# An antibody Fv at the surface of HPr

The surface this binder covered was a patch of helices and adjoining loops on the phosphocarrier protein HPr from Anaerococcus. It offered hydrophobic side chains, several serines and a group of basic residues. Every structure and binding outcome here came from prediction, and none was measured.

Target sequence: MYEQKVTLTNEIGLHARPASIFIRAAVKFPCDITVEKNGRSYNAKSIMSVLSMSASNGDELIIRASGDSEEEAVKSLVEVIENKINNQ

Starting Fv: VH: QVQLVQSGAEVKKPGSSVKVSCKASGYTFTSAAISWVRQAPGQGLEYLGYILPVNGLTNYNEKFKGRVTITADKSTSTAYMELSSLRSEDTAVYYCARLKEEDIELLTMDVWGQGTMVTVSS VL: DVVMTQSPLSLPVTLGQPASISCRSSQSLLGSDGFSFLNWFQQRPGQSPRRLIYKGSDRSSGVPDRFSGSGSGTDFTLKISRVEAEDVGVYYCMQNFVEPFTFGQGTKLEIK

Structure prediction before any mutation:
């Protein structure tokens, strides 16, 4: 298992197009991936789960992965949050 | 059986607003999204947006942003679509449809309401 | 917005014969898991739409196996192996890859 913290800094958070960008990055990896917010875990590969999380600007998230490519998956998703969704 | 039942037909004047209801039954209302699609007479289908009842999150087709408002009431398992500043070109049948997650990443419209005719005329 | 183009727009068919409807998207609808974000809907006269196919080729529950979806990326086909009277209606493709979700113009299937 590998995990890393990341803070959302984009204006609208993880919904609409940012949520789609995040999930499509997550589904490329074979491992199990979760996002934790406020002690609750969400499936990073489920659009309904990610949208239901209601993650917004300023929220601290923990990205966790377990299985094949777990470290690469977490680092990639942290990069997505920090660098790929900030133009939304 | 999953069912979406919509409110009845409406006749409206230009410049007014309309609010169409969509009552869901046969599934856990908060487990899926509710989307709205319209069809002008003799024309094709046009997507308006959706709501997630679990948290109230909405997503709108930008073409209608500012005129369309989608809401949900978890206590009655009912979604609503309100369209303001009505024009004659808004005359259409308005459908709600359940957006269900098929497999991991796909939201798709699996169950449709019966449709609500909204006629805008002076 | 992703443009969905159907052909033909009108399709007269003899009962018992096959029918084929084409749908083309202005960009690839191929997901990272190898499935396409492409749906087919049937709208019988006077009725609301009904989903036939999702993920490009997966049949919805209760849809007869004479309906099949194929294609990938940008080019998709809905086939009816033997048309029955109940198949009369308008058929729409829809992409759910990029919001806003967009529909093709529709193909009206009629019995000649």

Binder residues carry HC or LC, for heavy or light chain, and unprefixed residues are the target's. Numbering runs sequentially along each chain.

## HC CDR3 and CDR1

Let's begin with HC I104P. The isoleucine lay against V27 and K45. The predicted outcome for engagement of the target was an improvement, and this became the running best. Proline gave up that packing, but its backbone hydrogen-bonded to the backbone of I47. Elsewhere, HC N55 settled against S52, and LC S32 and LC F37 against R24. Replacing the branched isoleucine may have let the loop seat better.

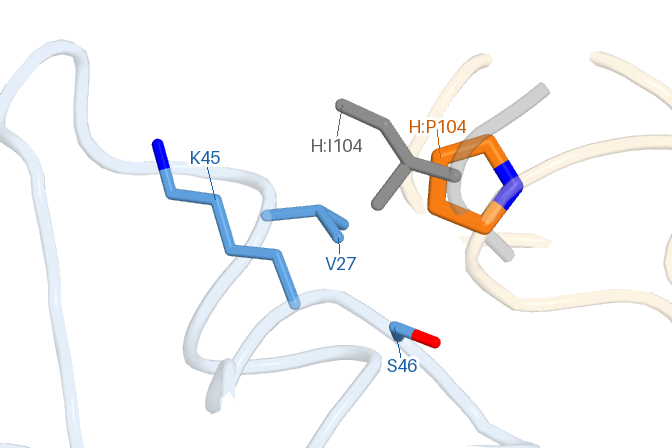
HC I104P is shown with the old side chain in gray, the new one in orange, and target V27, K45 and S46 in blue. The close-ups each come from a single predicted structure, whose polar contacts are dashed; the description keeps to bonds found in a majority of the models.

HC A32S added a hydroxyl to an alanine that only grazed M48. The modeled complex suggested no change in binding, so alanine stayed. Serine grazed M48 too, apparently finding no partner for its hydroxyl.

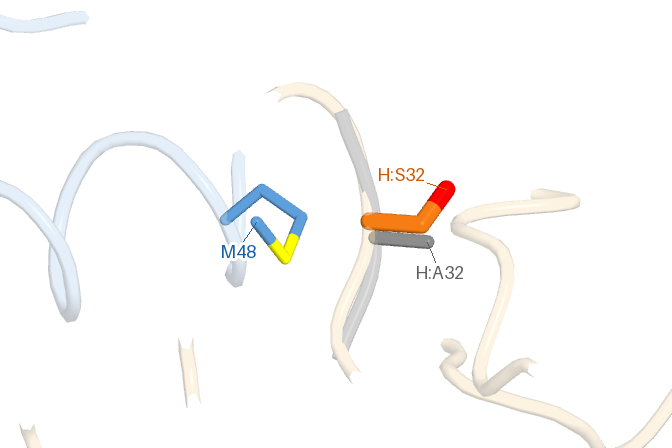
HC A32S appears beside target M48.

## LC CDR1 and the basic helix

LC S32K replaced a serine that hydrogen-bonded to the R24 backbone and rested against R24 and K28. Judged against the running best, this variant's predicted hold was looser. Lysine still touched K28, putting two positive charges close together, while LC V98 lost contact with R17 and LC E99 with A16. The longer side chain probably fitted poorly, with repulsion adding to the cost.

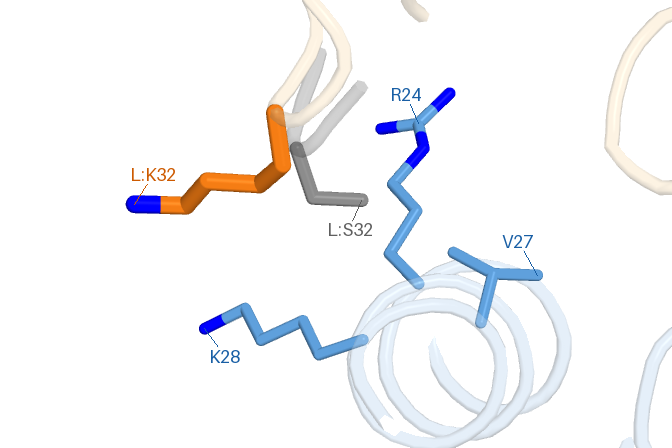
LC S32K is drawn with target R24, V27 and K28.

Next came LC F37Y, at a ring that leaned on R24. The prediction was a poorer binder than the running best. Tyrosine hardly reached R24, HC N55 stopped packing against S52, and the LC contacts with R17 and A16 went again. Making room for the hydroxyl may have nudged the neighboring loops.

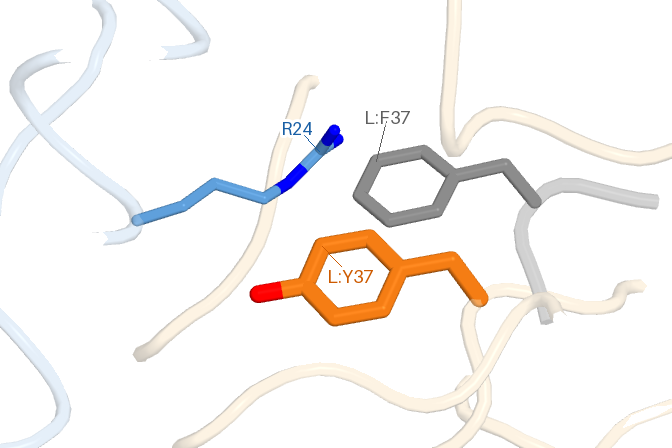
LC F37Y is shown next to target R24.

## The HC loops along S46 to S54

HC E101T shortened a glutamate that hydrogen-bonded to S46 and to the backbones of I47 and M48, packing against all three. In the model, it appeared to compromise binding severely. Threonine made no lasting contact, the pose shifted, and a salt bridge between HC E105 and R24 disappeared. A carboxylate suits the exposed backbone amides at the start of a helix, and threonine presumably lacked both the reach and the charge.

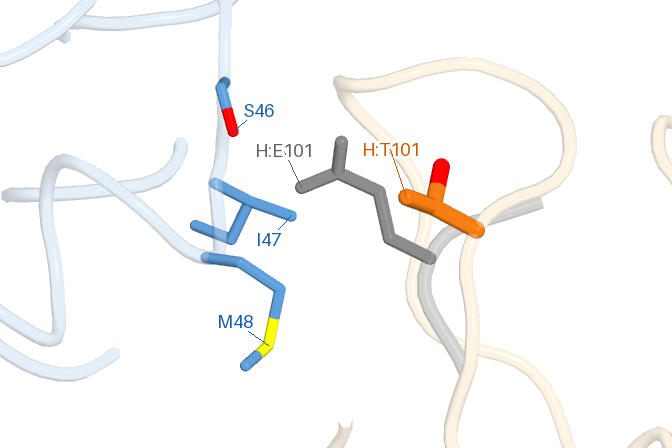
HC E101T appears with target S46, I47 and M48.

HC N55Y replaced an asparagine that lay against S52 and hydrogen-bonded to S54 and the backbones of L51 and S52. Checked in silico, it looked like a major downgrade. The binder could not be placed reliably, so there were no new contacts to interpret. A bulky ring probably could not reproduce the compact amide's hydrogen bonds.

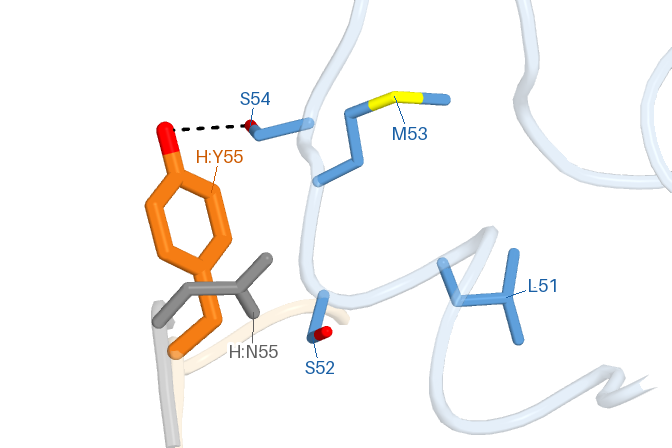
HC N55Y is drawn with target L51, S52, M53 and S54.

HC T30L changed a threonine at the very edge of contact with M48. The computed outcome for engagement was no change, and threonine stayed. Leucine was just as peripheral, probably too distant to bury its hydrophobic surface.

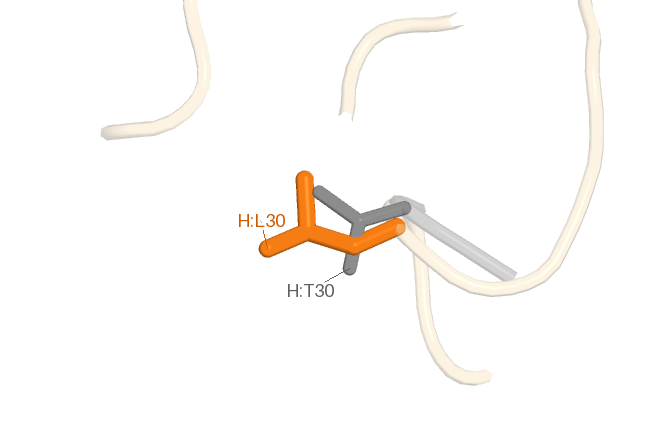
HC T30L is shown with no target residue near enough to draw.

## LC CDR1 beside V27

LC D33Q exchanged an aspartate that brushed V27 for a longer, neutral amide. The modeled complex suggested tighter binding, and the substitution joined HC I104P in the running best. Glutamine packed against V27 and hydrogen-bonded to its backbone. Its extra reach and ability to donate a hydrogen bond seemingly outweighed two losses at R24: the HC E105 salt bridge and the packing of LC S32.

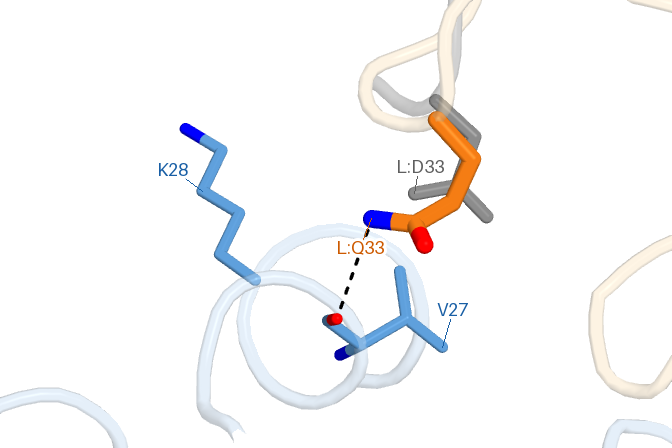
LC D33Q appears beside target V27 and K28.

## HC CDR1 and CDR2

On this background, HC A32S came up again, with the alanine still skimming M48. The predicted hold was neither firmer nor looser, and the running best stood. Serine again added nothing to that marginal contact.

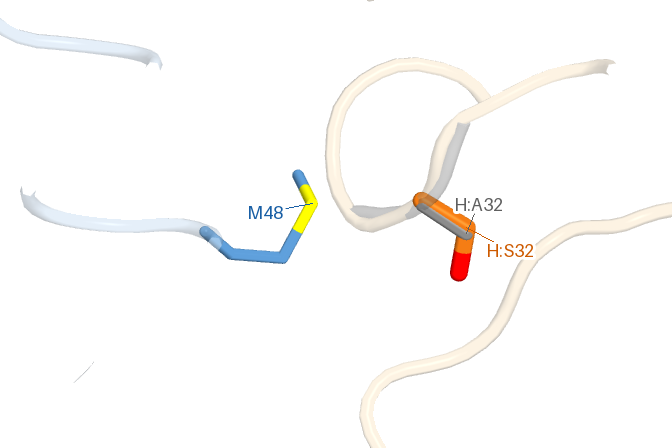
HC A32S is drawn near target M48.

HC N55Y also returned, replacing the asparagine bonded to S54 and the L51 and S52 backbones. It was predicted to be a far poorer binder than the running best. Once more no trustworthy pose emerged, suggesting that those hydrogen bonds helped position the Fv.

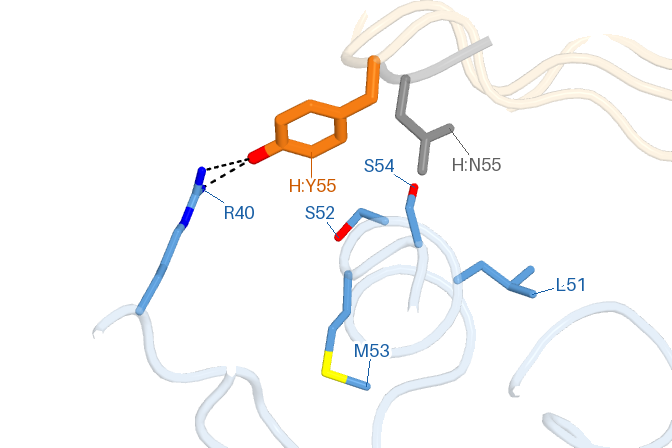
HC N55Y is shown among target R40, L51, S52, M53 and S54.

## The CDR3 loops

LC E99A trimmed a glutamate that made only glancing contact with A16. By prediction, it appeared neutral and was not kept. Alanine had no stable target contact, so the carboxylate had probably contributed little.

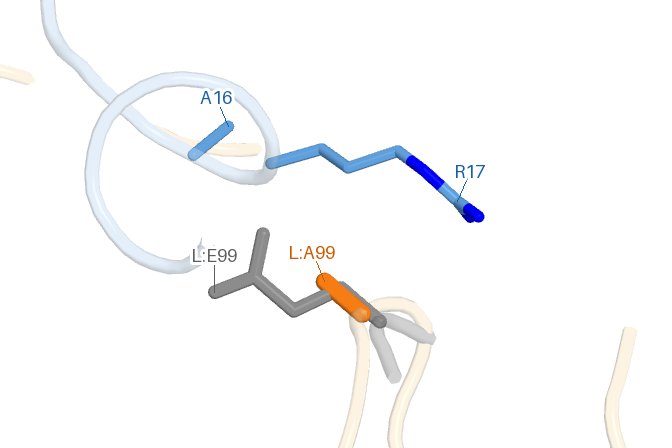
LC E99A appears with target A16 and R17.

HC P104Y replaced the proline whose backbone bonded to that of I47. In silico it looked like a wash, and proline stayed. Tyrosine kept that bond and lay against K45 and S46. R24 regained its HC E105 salt bridge and LC S32 packing, but LC Q33 lost its hydrogen bond to V27. Notice that two very different residues shared a backbone bond that isoleucine had lacked, which suggests that the bond mattered more than side-chain packing.

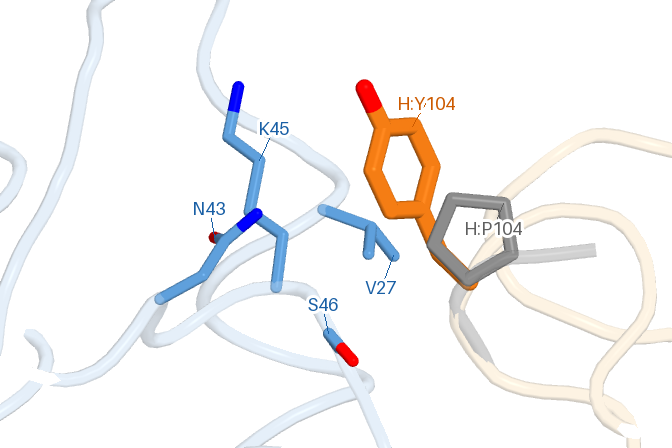
HC P104Y is drawn with target V27, N43, K45 and S46.

## The LC around R24 and K28

LC S32R changed the serine that now bonded to the R24 backbone and touched K28. The predicted outcome for engagement was a large loss. Arginine lay against K28, like charge beside like charge. Although the HC E105 salt bridge returned, HC P104 and LC Q33 lost their hydrogen bonds, and LC F37 came off R24. Bulk and repulsion together may have disturbed both chains.

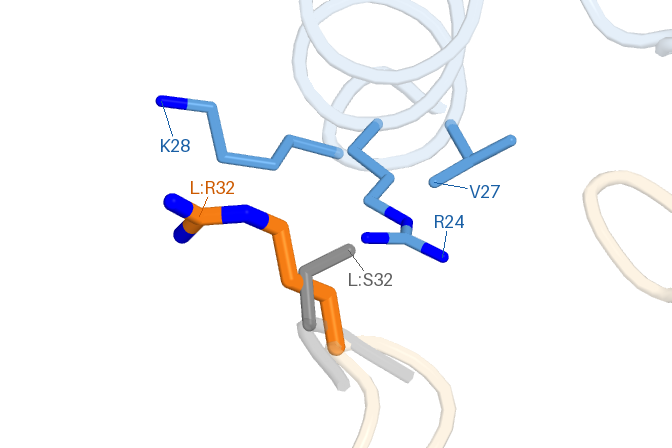
LC S32R is shown with target R24, V27 and K28.

LC F97D replaced a phenylalanine that rested on R24 and hydrogen-bonded to it through its own backbone. The modeled complex suggested tighter binding, and the substitution entered the running best. Aspartate formed a salt bridge with R24, while HC E105 packed against the same arginine and bridged to it too. Two carboxylates around that positive charge apparently outweighed the loss of the LC Q33 hydrogen bond and of LC S32's grip on R24 and K28.

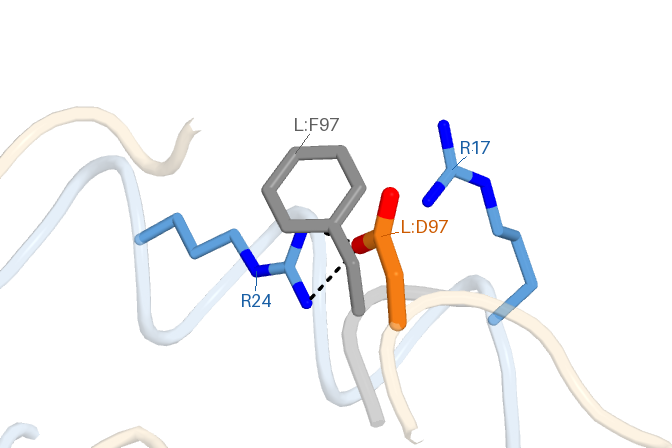
LC F97D appears beside target R17 and R24.

LC S32E put an acid in place of the serine, which by now only skirted R24, V27 and K28. Against the running best, the predicted hold was looser. Glutamate touched R24 and K28 without forming a salt bridge, LC Q33 regained its hydrogen bond, and LC E99 left A16. Those contacts did not clearly explain the loss. With lysine and arginine also disfavored, I would infer a preference for a small, uncharged residue.

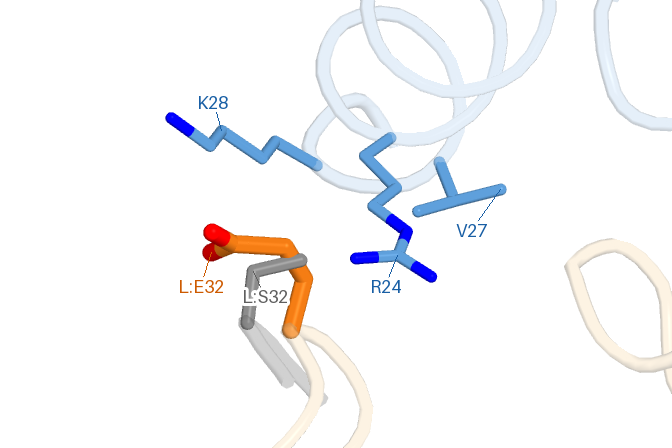
LC S32E is drawn beside target R24, V27 and K28.

## The HC over I47, M48 and L51

HC L107Y enlarged a leucine nestled against I47 and M48. The prediction was a much poorer binder. Tyrosine kept both contacts, but HC L52 traded M48 for S52, and LC E99 lost A16. The larger, more polar ring probably crowded a well-fitted hydrophobic patch.

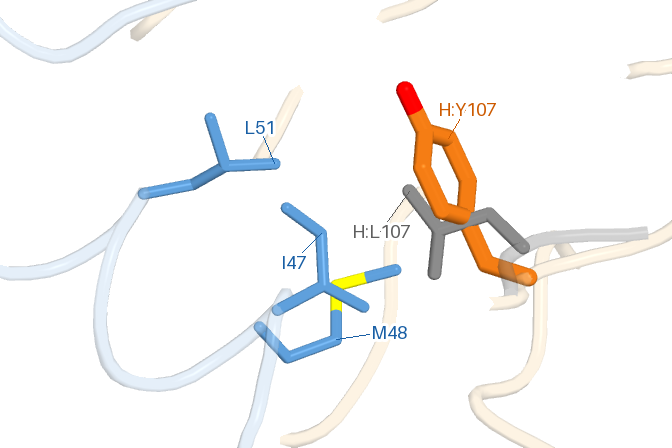
HC L107Y is shown with target I47, M48 and L51.

HC N55H replaced the asparagine that touched S52 and bonded to S54 and the L51 and S52 backbones. In the model, it appeared to compromise binding badly. Histidine kept the S52 interactions but lost the other hydrogen bonds. HC L57 also came off L51, and LC E99 off A16. Even a polar ring seemed unable to match the amide's geometry.

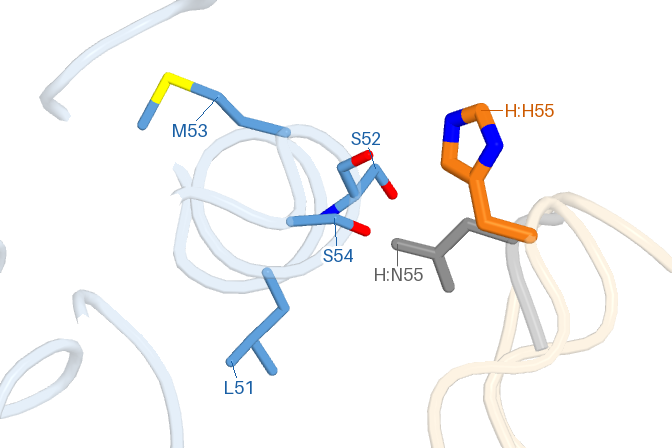
HC N55H appears with target L51, S52, M53 and S54.

## The whole interface

The overall best was HC I104P + LC D33Q + LC F97D. It was predicted to bind far better than the starting Fv, with a confidently modeled interface.

Final Fv: VH: QVQLVQSGAEVKKPGSSVKVSCKASGYTFTSAAISWVRQAPGQGLEYLGYILPVNGLTNYNEKFKGRVTITADKSTSTAYMELSSLRSEDTAVYYCARLKEEDPELLTMDVWGQGTMVTVSS VL: DVVMTQSPLSLPVTLGQPASISCRSSQSLLGSQGFSFLNWFQQRPGQSPRRLIYKGSDRSSGVPDRFSGSGSGTDFTLKISRVEAEDVGVYYCMQNDVEPFTFGQGTKLEIK

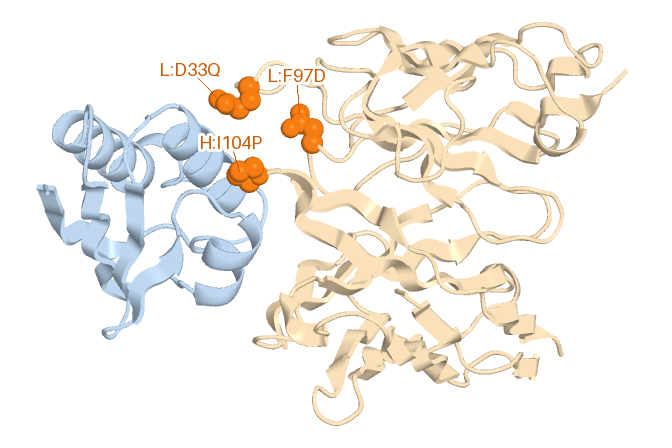
The final complex shows the target in pale blue and the binder in pale orange, with the substituted side chains as orange spheres.

So what did this target want from a binder? On the HC, the predictions favored two precise polar anchors: glutamate at HC 101 for S46 and the I47 and M48 backbones, and asparagine at HC 55 for S54 and the L51 and S52 backbones. They favored leucine at HC 107 over I47 and M48, alongside hydrophobic packing from HC L52, HC V54 and HC L57, which were never varied. At HC 104, either proline or tyrosine allowed the backbone to bond with I47.

On the LC, the predictions favored aspartate at LC 97, sharing R24 with HC E105, and phenylalanine at LC 37 against that same arginine. They also preferred glutamine at LC 33, reaching V27, and a small serine at LC 32. The substitutions at HC 30, HC 32 and LC 99 made little predicted difference.

The models argued against shortening HC E101, putting rings at HC 55, and placing tyrosine at HC 107 or LC 37. They also disfavored long side chains of either charge at LC 32, so a nearby basic residue was not, by itself, enough reason to add an acid.